Designing a nanobody against an ArnR1-like winged helix-turn-helix protein

The target is an ArnR1-like winged helix-turn-helix domain-containing protein from Criblamydiaceae, possibly one domain of it: MGKDTKDTKFMLALYDMANERGDIYMPISRYEVGKKIALQDRGVNAICKLLVQANFIRKEDEELVYLTEHGFSLVKNLRKLS

The starting nanobody, numbered sequentially rather than by an antibody scheme, is: DVQLVESGGGLVQAGGSLGLSCAASGTLSSFNYMGWYRQAPGKQREMVATSDSDGDTFYADSAKGRFTISRDNAKNTVYLQMNSLKPEDTAVYYCNYIEFRVGEGMKTYWGQGTQVTVSS

Co-folded model of the target and the binder:
Amino acid sequence: MGKDTKDTKFMLALYDMANERGDIYMPISRYEVGKKIALQDRGVNAICKLLVQANFIRKEDEELVYLTEHGFSLVKNLRKLS
Amino acid sequence: DVQLVESGGGLVQAGGSLGLSCAASGTLSSFNYMGWYRQAPGKQREMVATSDSDGDTFYADSAKGRFTISRDNAKNTVYLQMNSLKPEDTAVYYCNYIEFRVGEGMKTYWGQGTQVTVSS
Repeated sequence: MGKDTKDTKFMLALYDMANERGDIYMPISRYEVGKKIALQDRGVNAICKLLVQANFIRKEDEELVYLTEHGFSLVKNLRKLS
Repeated sequence: DVQLVESGGGLVQAGGSLGLSCAASGTLSSFNYMGWYRQAPGKQREMVATSDSDGDTFYADSAKGRFTISRDNAKNTVYLQMNSLKPEDTAVYYCNYIEFRVGEGMKTYWGQGTQVTVSS
């Protein structure tokens, strides 16, 4: 629990929320992901900037983000380490 | 810290080939991604190809079928073989190292960049 960092929590929560809706690549509000992991909007924006730069997620618009195939690889690898 | 040393850029005619290499050194994580991103003038930096430490690879659509990423984990070195080069491939190519450490999260390191210019 306390060993996961905010970026790891964000990636895992994005996956879980998209998967619950039937498409792991479903665009999800990044601020709804933030609420799930108790992260304020400023923290969400900072983390998303880095994740977009690395191409683990992409922006669909000002609010919605989705996993890339590269990002899904990261989710799988993060679950192996935790 | 991680240090990245890039090599292999240059000028090549359209249809030609060019190889890039990038060696990482320092305190490296067993869980990492290494690869290549590029930035053309007036454009945002974009992923070209990456490889995780297990050898899985990921390519941008523009690179598929023409570029091949490989890595040598013993040397902590990633290679990008670029074939059938087009003028549109002209950009500064950056080596990238991304690692995840328990309790520390994501760390991102960039090389200094190497110019690739493809003349028509």

No experimental data stand behind these structures or outcomes; all are computed predictions.

What happens with F31W+F100L in the binder? F31, in CDR1, rests on the target's L74, N77, L78 and L81, and F100, in CDR3, on its F56, L74 and L78. Predicted affinity decreases sharply. W31 reaches only K80 and L81, and L100 trades F56 for L81. Both changes probably loosen the cover over this hydrophobic patch.

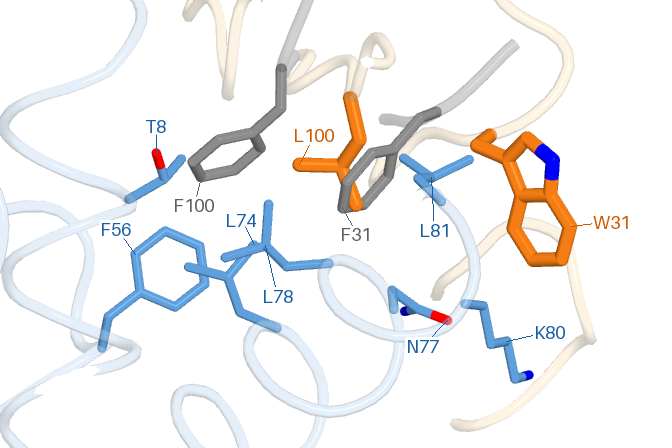
F31W+F100L near target F56, L74, L78 and L81, with old side chains gray, new ones orange and target residues blue. Throughout, dashed lines are the polar contacts of just the one model drawn; only those that persist from model to model count as bonds in the text.

How does F31Y+F100D fare? In the parent, the best design so far, these two phenylalanines share the target's L74 and L78. The variant comes out far behind in the prediction and cannot be placed reliably on the target. Burying a carboxylate among leucines is a plausible cause, though the tyrosine may contribute.

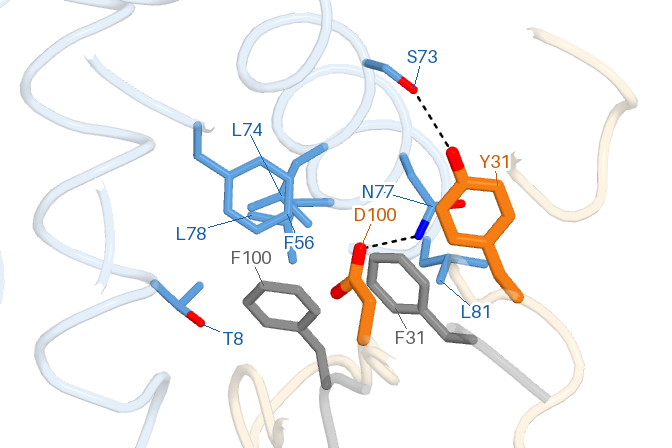
F31Y+F100D with target F56, L74, L78 and L81.

What about I98Y+G105H, both in CDR3? I98 lies against the target's A54 and F56, while G105 only grazes its T5 and D7. Predicted affinity is lower. Y98 keeps A54 but loses F56, and H105 adds no real contact. A large ring may fit poorly at 98, but the two effects cannot be separated.

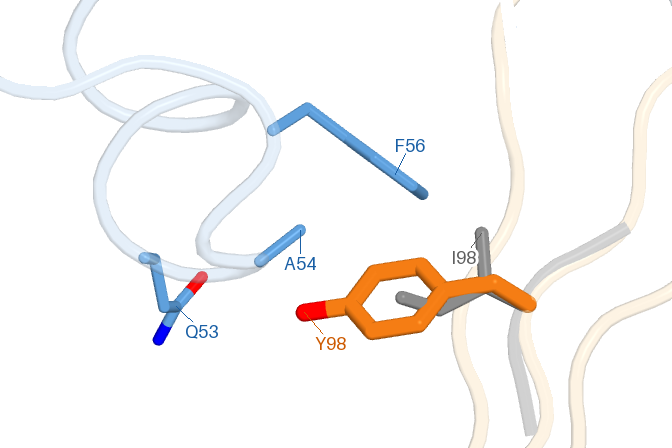
I98Y with target Q53, A54 and F56.

What does F31H+F58W do? F31 covers the target's leucines and N77, and F58, in CDR2, meets its E69, H70 and S73. Predicted affinity decreases. W58 keeps the same partners, but H31 merely brushes N77 and L81, and binder D54 loses its salt bridge to target K80. The more polar histidine may suit the leucines less well.

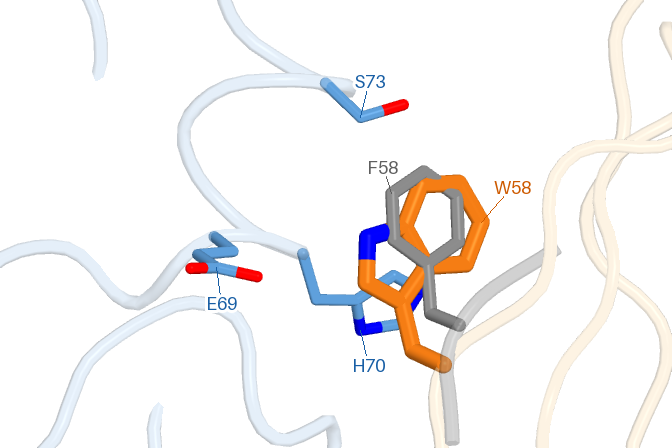
F58W with target E69, H70 and S73.

Where does T50S+F58R lead? T50, in CDR2, touches and hydrogen-bonds to the target's H70, which F58 also contacts. This variant comes out behind in the prediction. The binder moves, S50 finds no lasting partner, and the new arginine lies near the target's own R58. Charge repulsion and the loosened hold on H70 could both matter.

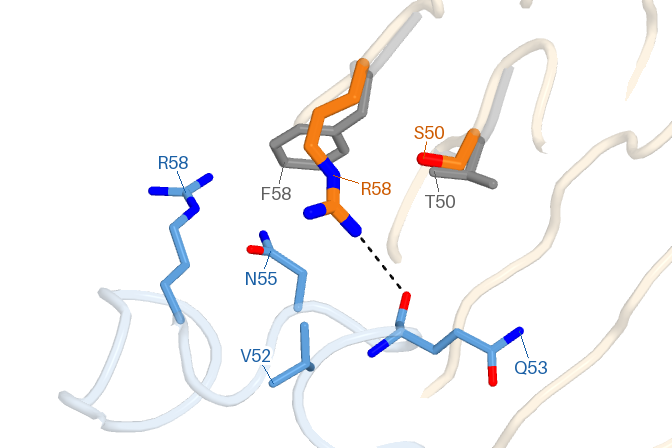
T50S+F58R with target Q53, N55 and R58, the old binder overlaid on the new pose.

How does F31M+F100Y compare? The parent's two rings together span the target's F56, L74, N77, L78 and L81. Predicted affinity is about the same, and the parent stays. M31 touches only L81, while Y100 keeps L74 and L78 and hydrogen-bonds to N77. Binder V102 also reaches target L81, so gains may offset losses.

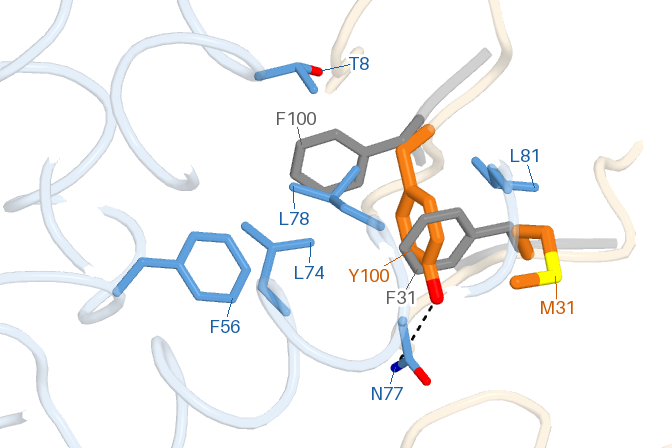
F31M+F100Y with target L74, N77, L78 and L81.

What comes of D52L? This CDR2 aspartate only skims the target's S73 and N77. Predicted affinity increases, and the variant becomes the parent. L52 is just as loosely engaged, while binder Y33 loses its hydrogen bond to target N77 and binder D54 its salt bridge to K80. The contacts do not explain the gain.

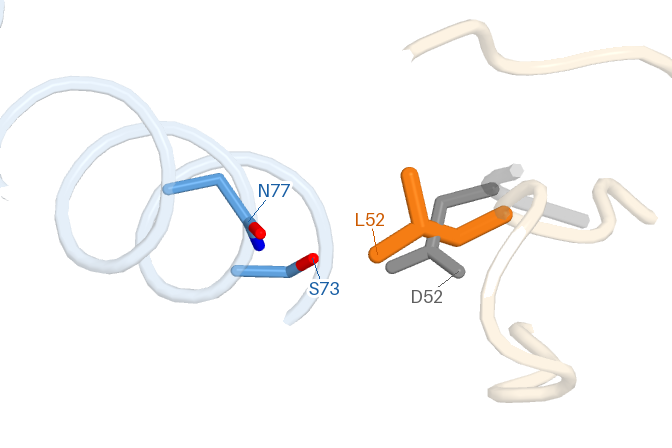
D52L with target S73 and N77.

What is the effect of E104R? E104, in CDR3, has only glancing contact with the target's T5. Predicted affinity is much lower. R104 makes the same faint contact, so packing offers no explanation. The charge reversal may be unwelcome near the target's lysine-rich N-terminus.

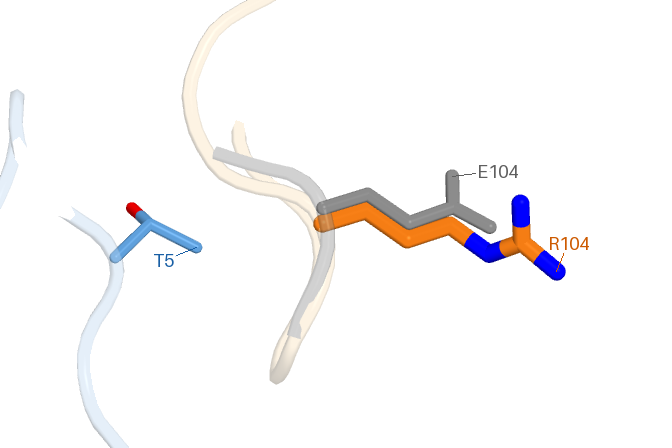
E104R with target T5.

What follows from F31G+F100Y? F31 now sits on the target's L74, N77 and L81, and F100 on its F56, L74 and L78. Predicted affinity falls steeply, and the model finds no dependable binding arrangement. Y100 was tolerated alongside M31 in the earlier parent, which points toward the missing side chain at 31.

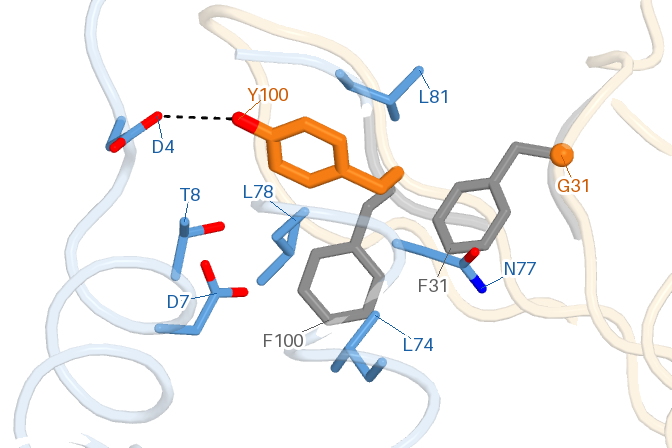
F31G+F100Y with target L74, N77, L78 and L81.

How does Y33L+D56S turn out? Y33, in CDR1, contacts the target's F56, H70 and L74 and hydrogen-bonds to S73 and the L74 backbone; D56, in CDR2, has no consistent partner. The variant comes out ahead in the prediction, and both replacements are carried forward. L33 keeps F56 and H70, S56 hydrogen-bonds to H70, and binder T50 gains a bond to target N55. A smaller residue at 33 may let the surfaces settle together, though either replacement could be responsible.

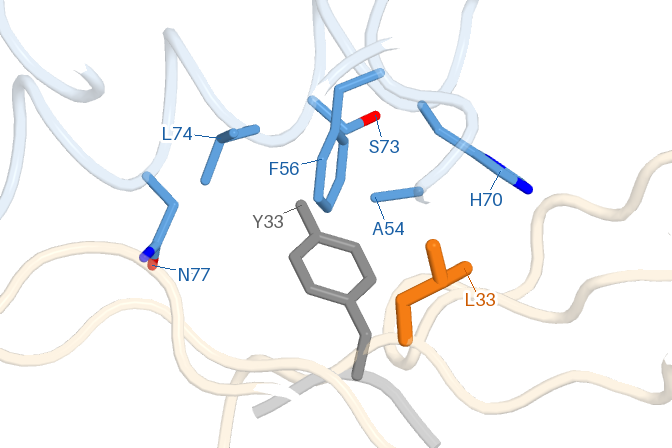
Y33L with target F56, H70, S73 and L74.

What about D54G+G105P? D54, in CDR2, now hydrogen-bonds to the target's S73, and G105 lies lightly by its T5, D7 and T8. Predicted affinity decreases greatly, with no trustworthy model of the complex. Glycine cannot make that side-chain bond, and proline may distort CDR3 by restricting its backbone.

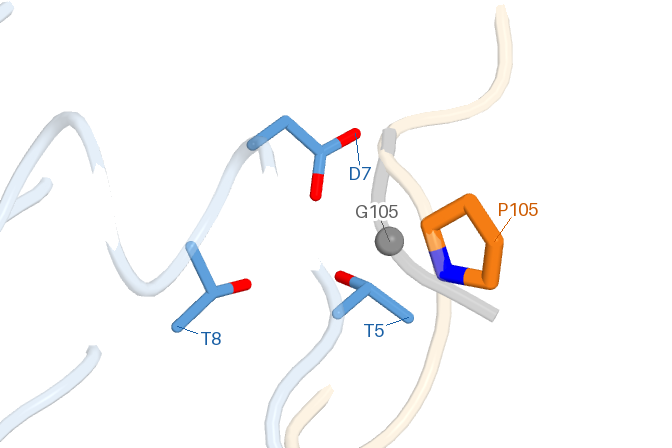
G105P with target T5, D7 and T8, the variant overlaid on the earlier design's pose.

What does F31L+E104I bring? F31 now lies on the target's S73, L74 and N77, and E104 remains at the fringe by T5. Predicted affinity is far lower. L31 touches N77 and L81 but leaves L74, and I104 gains nothing. The binder's hydrogen bonds to N55, S73 and H70 from T50, D54 and S56 disappear, although D54 picks up N77. Losing either the ring or the negative charge could be at fault.

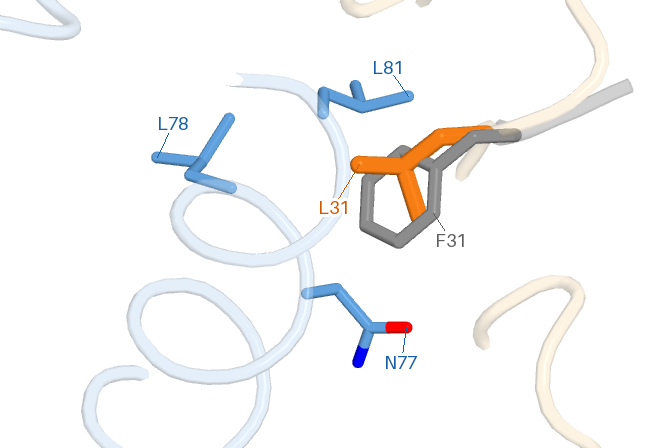
F31L with target N77, L78 and L81, the old binder overlaid on the new pose.

What happens with L52D, a return to the starting residue? In this parent, L52 leans on the target's H70. Predicted affinity is essentially unchanged, so the leucine stays. The binder repositions, and D52 keeps H70 while hydrogen-bonding to N55. Leucine's earlier advantage apparently depends on its surroundings.

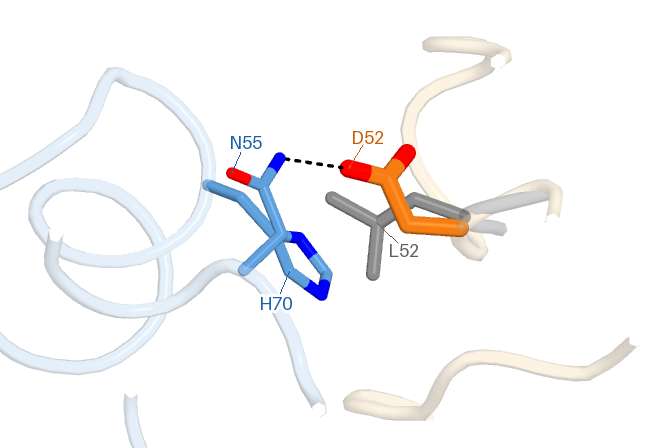
L52D with target N55 and H70, the old binder overlaid on the new pose.

How does F31N+E104H fare? F31 covers the target's S73, L74 and N77, whereas E104 hardly reaches T5. The pair comes out well behind in the prediction. The binder sits differently, with N31 touching only L81 and H104 skimming K3, D4 and T5. A small amide is probably a poor substitute for the ring, and the charge at 104 is again gone.

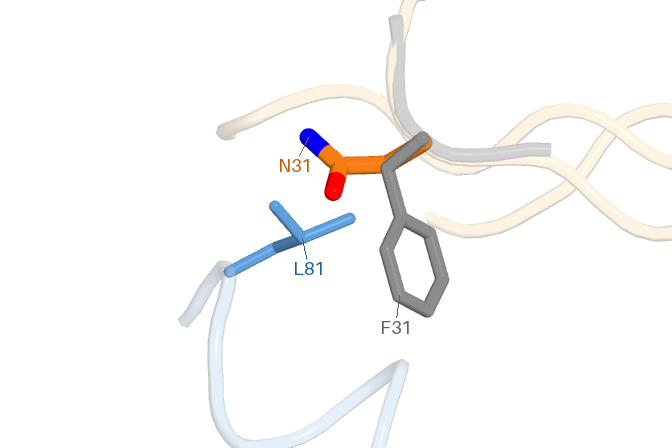
F31N with target L81, the old binder overlaid on the new pose.

What does F100V do on its own? F100 nestles among the target's D7, F56, L74 and L78. Predicted affinity drops sharply. V100 retains only L74. Valine is hydrophobic too, but it seems too short to fill the space between these residues.

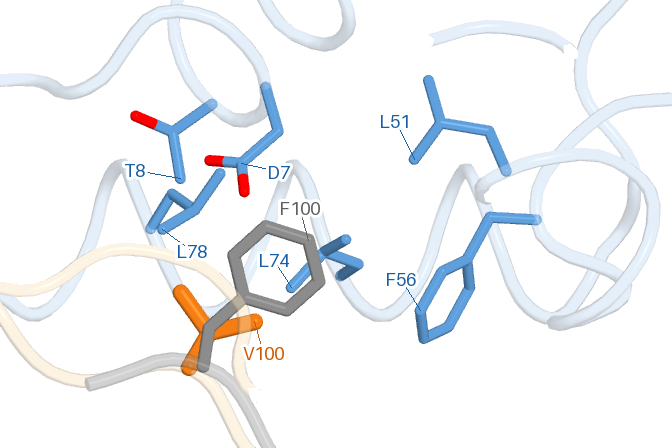
F100V with target D7, F56, L74 and L78.

Where does F31L+G105Y lead? F31 presses on the target's S73, L74 and N77, and G105 passes close to T5, D7 and T8. Predicted affinity is much lower. Y105 reaches the target's K6, D7 and I47, but the binder is displaced and L31 scarcely meets L78 and L81. The new contacts seemingly cannot make up for the lost seating.

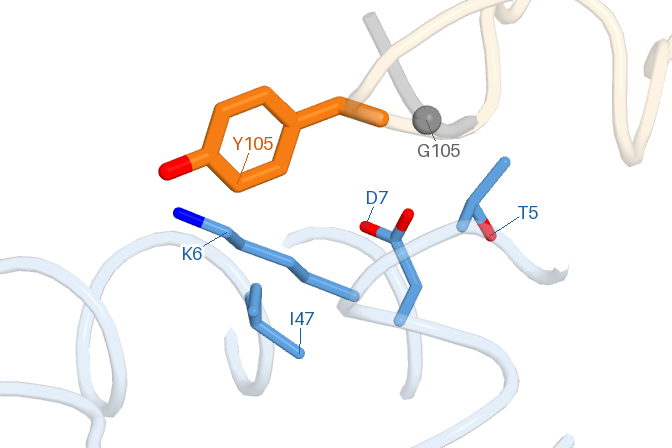
G105Y with target K6, D7 and I47, the old binder overlaid on the new pose.

What is the effect of M106F? M106, in CDR3, lies against the target's L50, A54 and F56, and its backbone hydrogen-bonds to D7. Predicted affinity decreases steeply, and the binder's placement becomes uncertain. A rigid ring probably cannot fit where the slim, flexible methionine does.

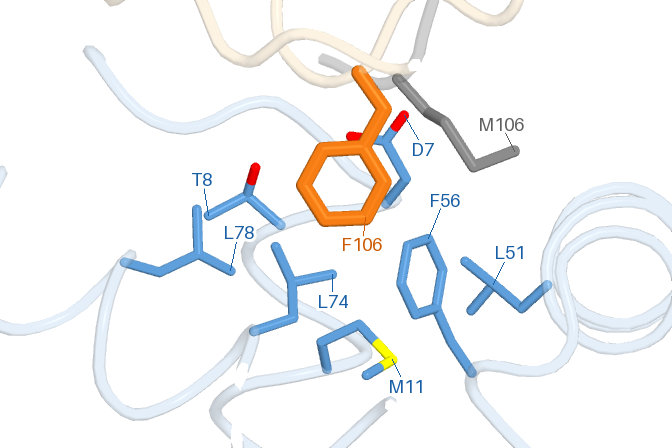
M106F with target D7, M11, L51 and F56.

How does L52D+I98T compare? L52 touches the target's H70, and I98 its A54 and F56. Predicted affinity is higher, and this variant becomes the parent. D52 now hydrogen-bonds to H70, T98 keeps both partners, and binder F31 gains target F56. Since L52D alone made little difference, the gain likely needs T98, alone or together with D52. Its smaller branched side chain may allow a closer fit.

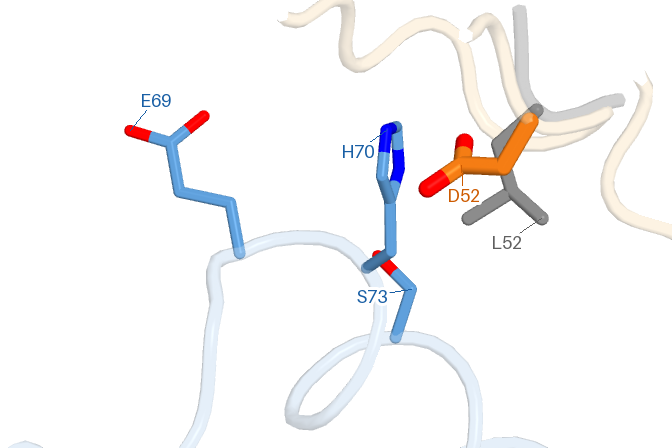
L52D with target E69, H70 and S73.

What comes of F31Y+M106N? F31 contacts the target's F56, S73, L74 and N77; M106 contacts its L50, L51 and F56 and bonds through the backbone to D7. The variant comes out behind in the prediction. Y31 keeps every partner and adds a hydrogen bond to the H70 backbone, while N106 retains only the D7 bond. The lost hydrophobic contact at 106 is the likelier cause.

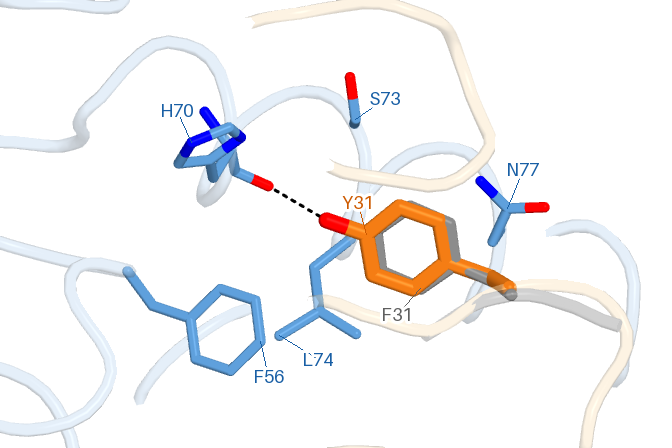
F31Y with target F56, H70, S73, L74 and N77.

The best design overall carries Y33L+D56S+I98T, with position 52 back at aspartate. Its predicted affinity is much higher than that of the start, and its interface is modelled with confidence: DVQLVESGGGLVQAGGSLGLSCAASGTLSSFNLMGWYRQAPGKQREMVATSDSDGSTFYADSAKGRFTISRDNAKNTVYLQMNSLKPEDTAVYYCNYTEFRVGEGMKTYWGQGTQVTVSS

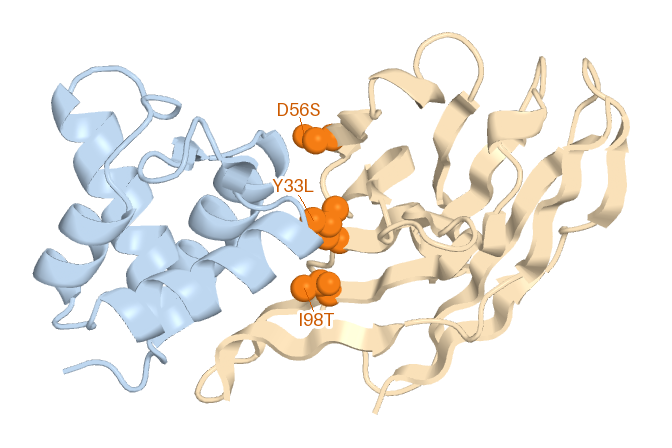
The final complex, with the target pale blue, the binder pale orange and side chains that differ from the start as orange spheres.

What does this target want from a binder? The predictions favor hydrophobic cover over its F56 and the surrounding leucines. Binder position 100 calls for an aromatic ring, with phenylalanine reaching the target's D7, T8, L51, F56, L74 and L78. F31 covers the adjoining S73, L74 and N77, and a flexible methionine at 106 fits against L50, L51 and F56. The modest L33 and T98 complete the ring of contacts around F56.

Beside this core, the predictions favor short polar side chains: binder T50 bonds to the target's N55 and H70, D52 to H70, and D54 to N77, although leucine also serves at 52. Framework residues Y37, M47 and W110 meet the target's Q53 and N55.

The predictions disfavor a small or charged residue at 100, a small or polar one at 31, a bulky ring at 98 or 106, and arginine at 58. They also favor keeping E104 and G105, despite their faint contacts. Apart from F100V, M106F and E104R, these cautions come from paired replacements and are less certain.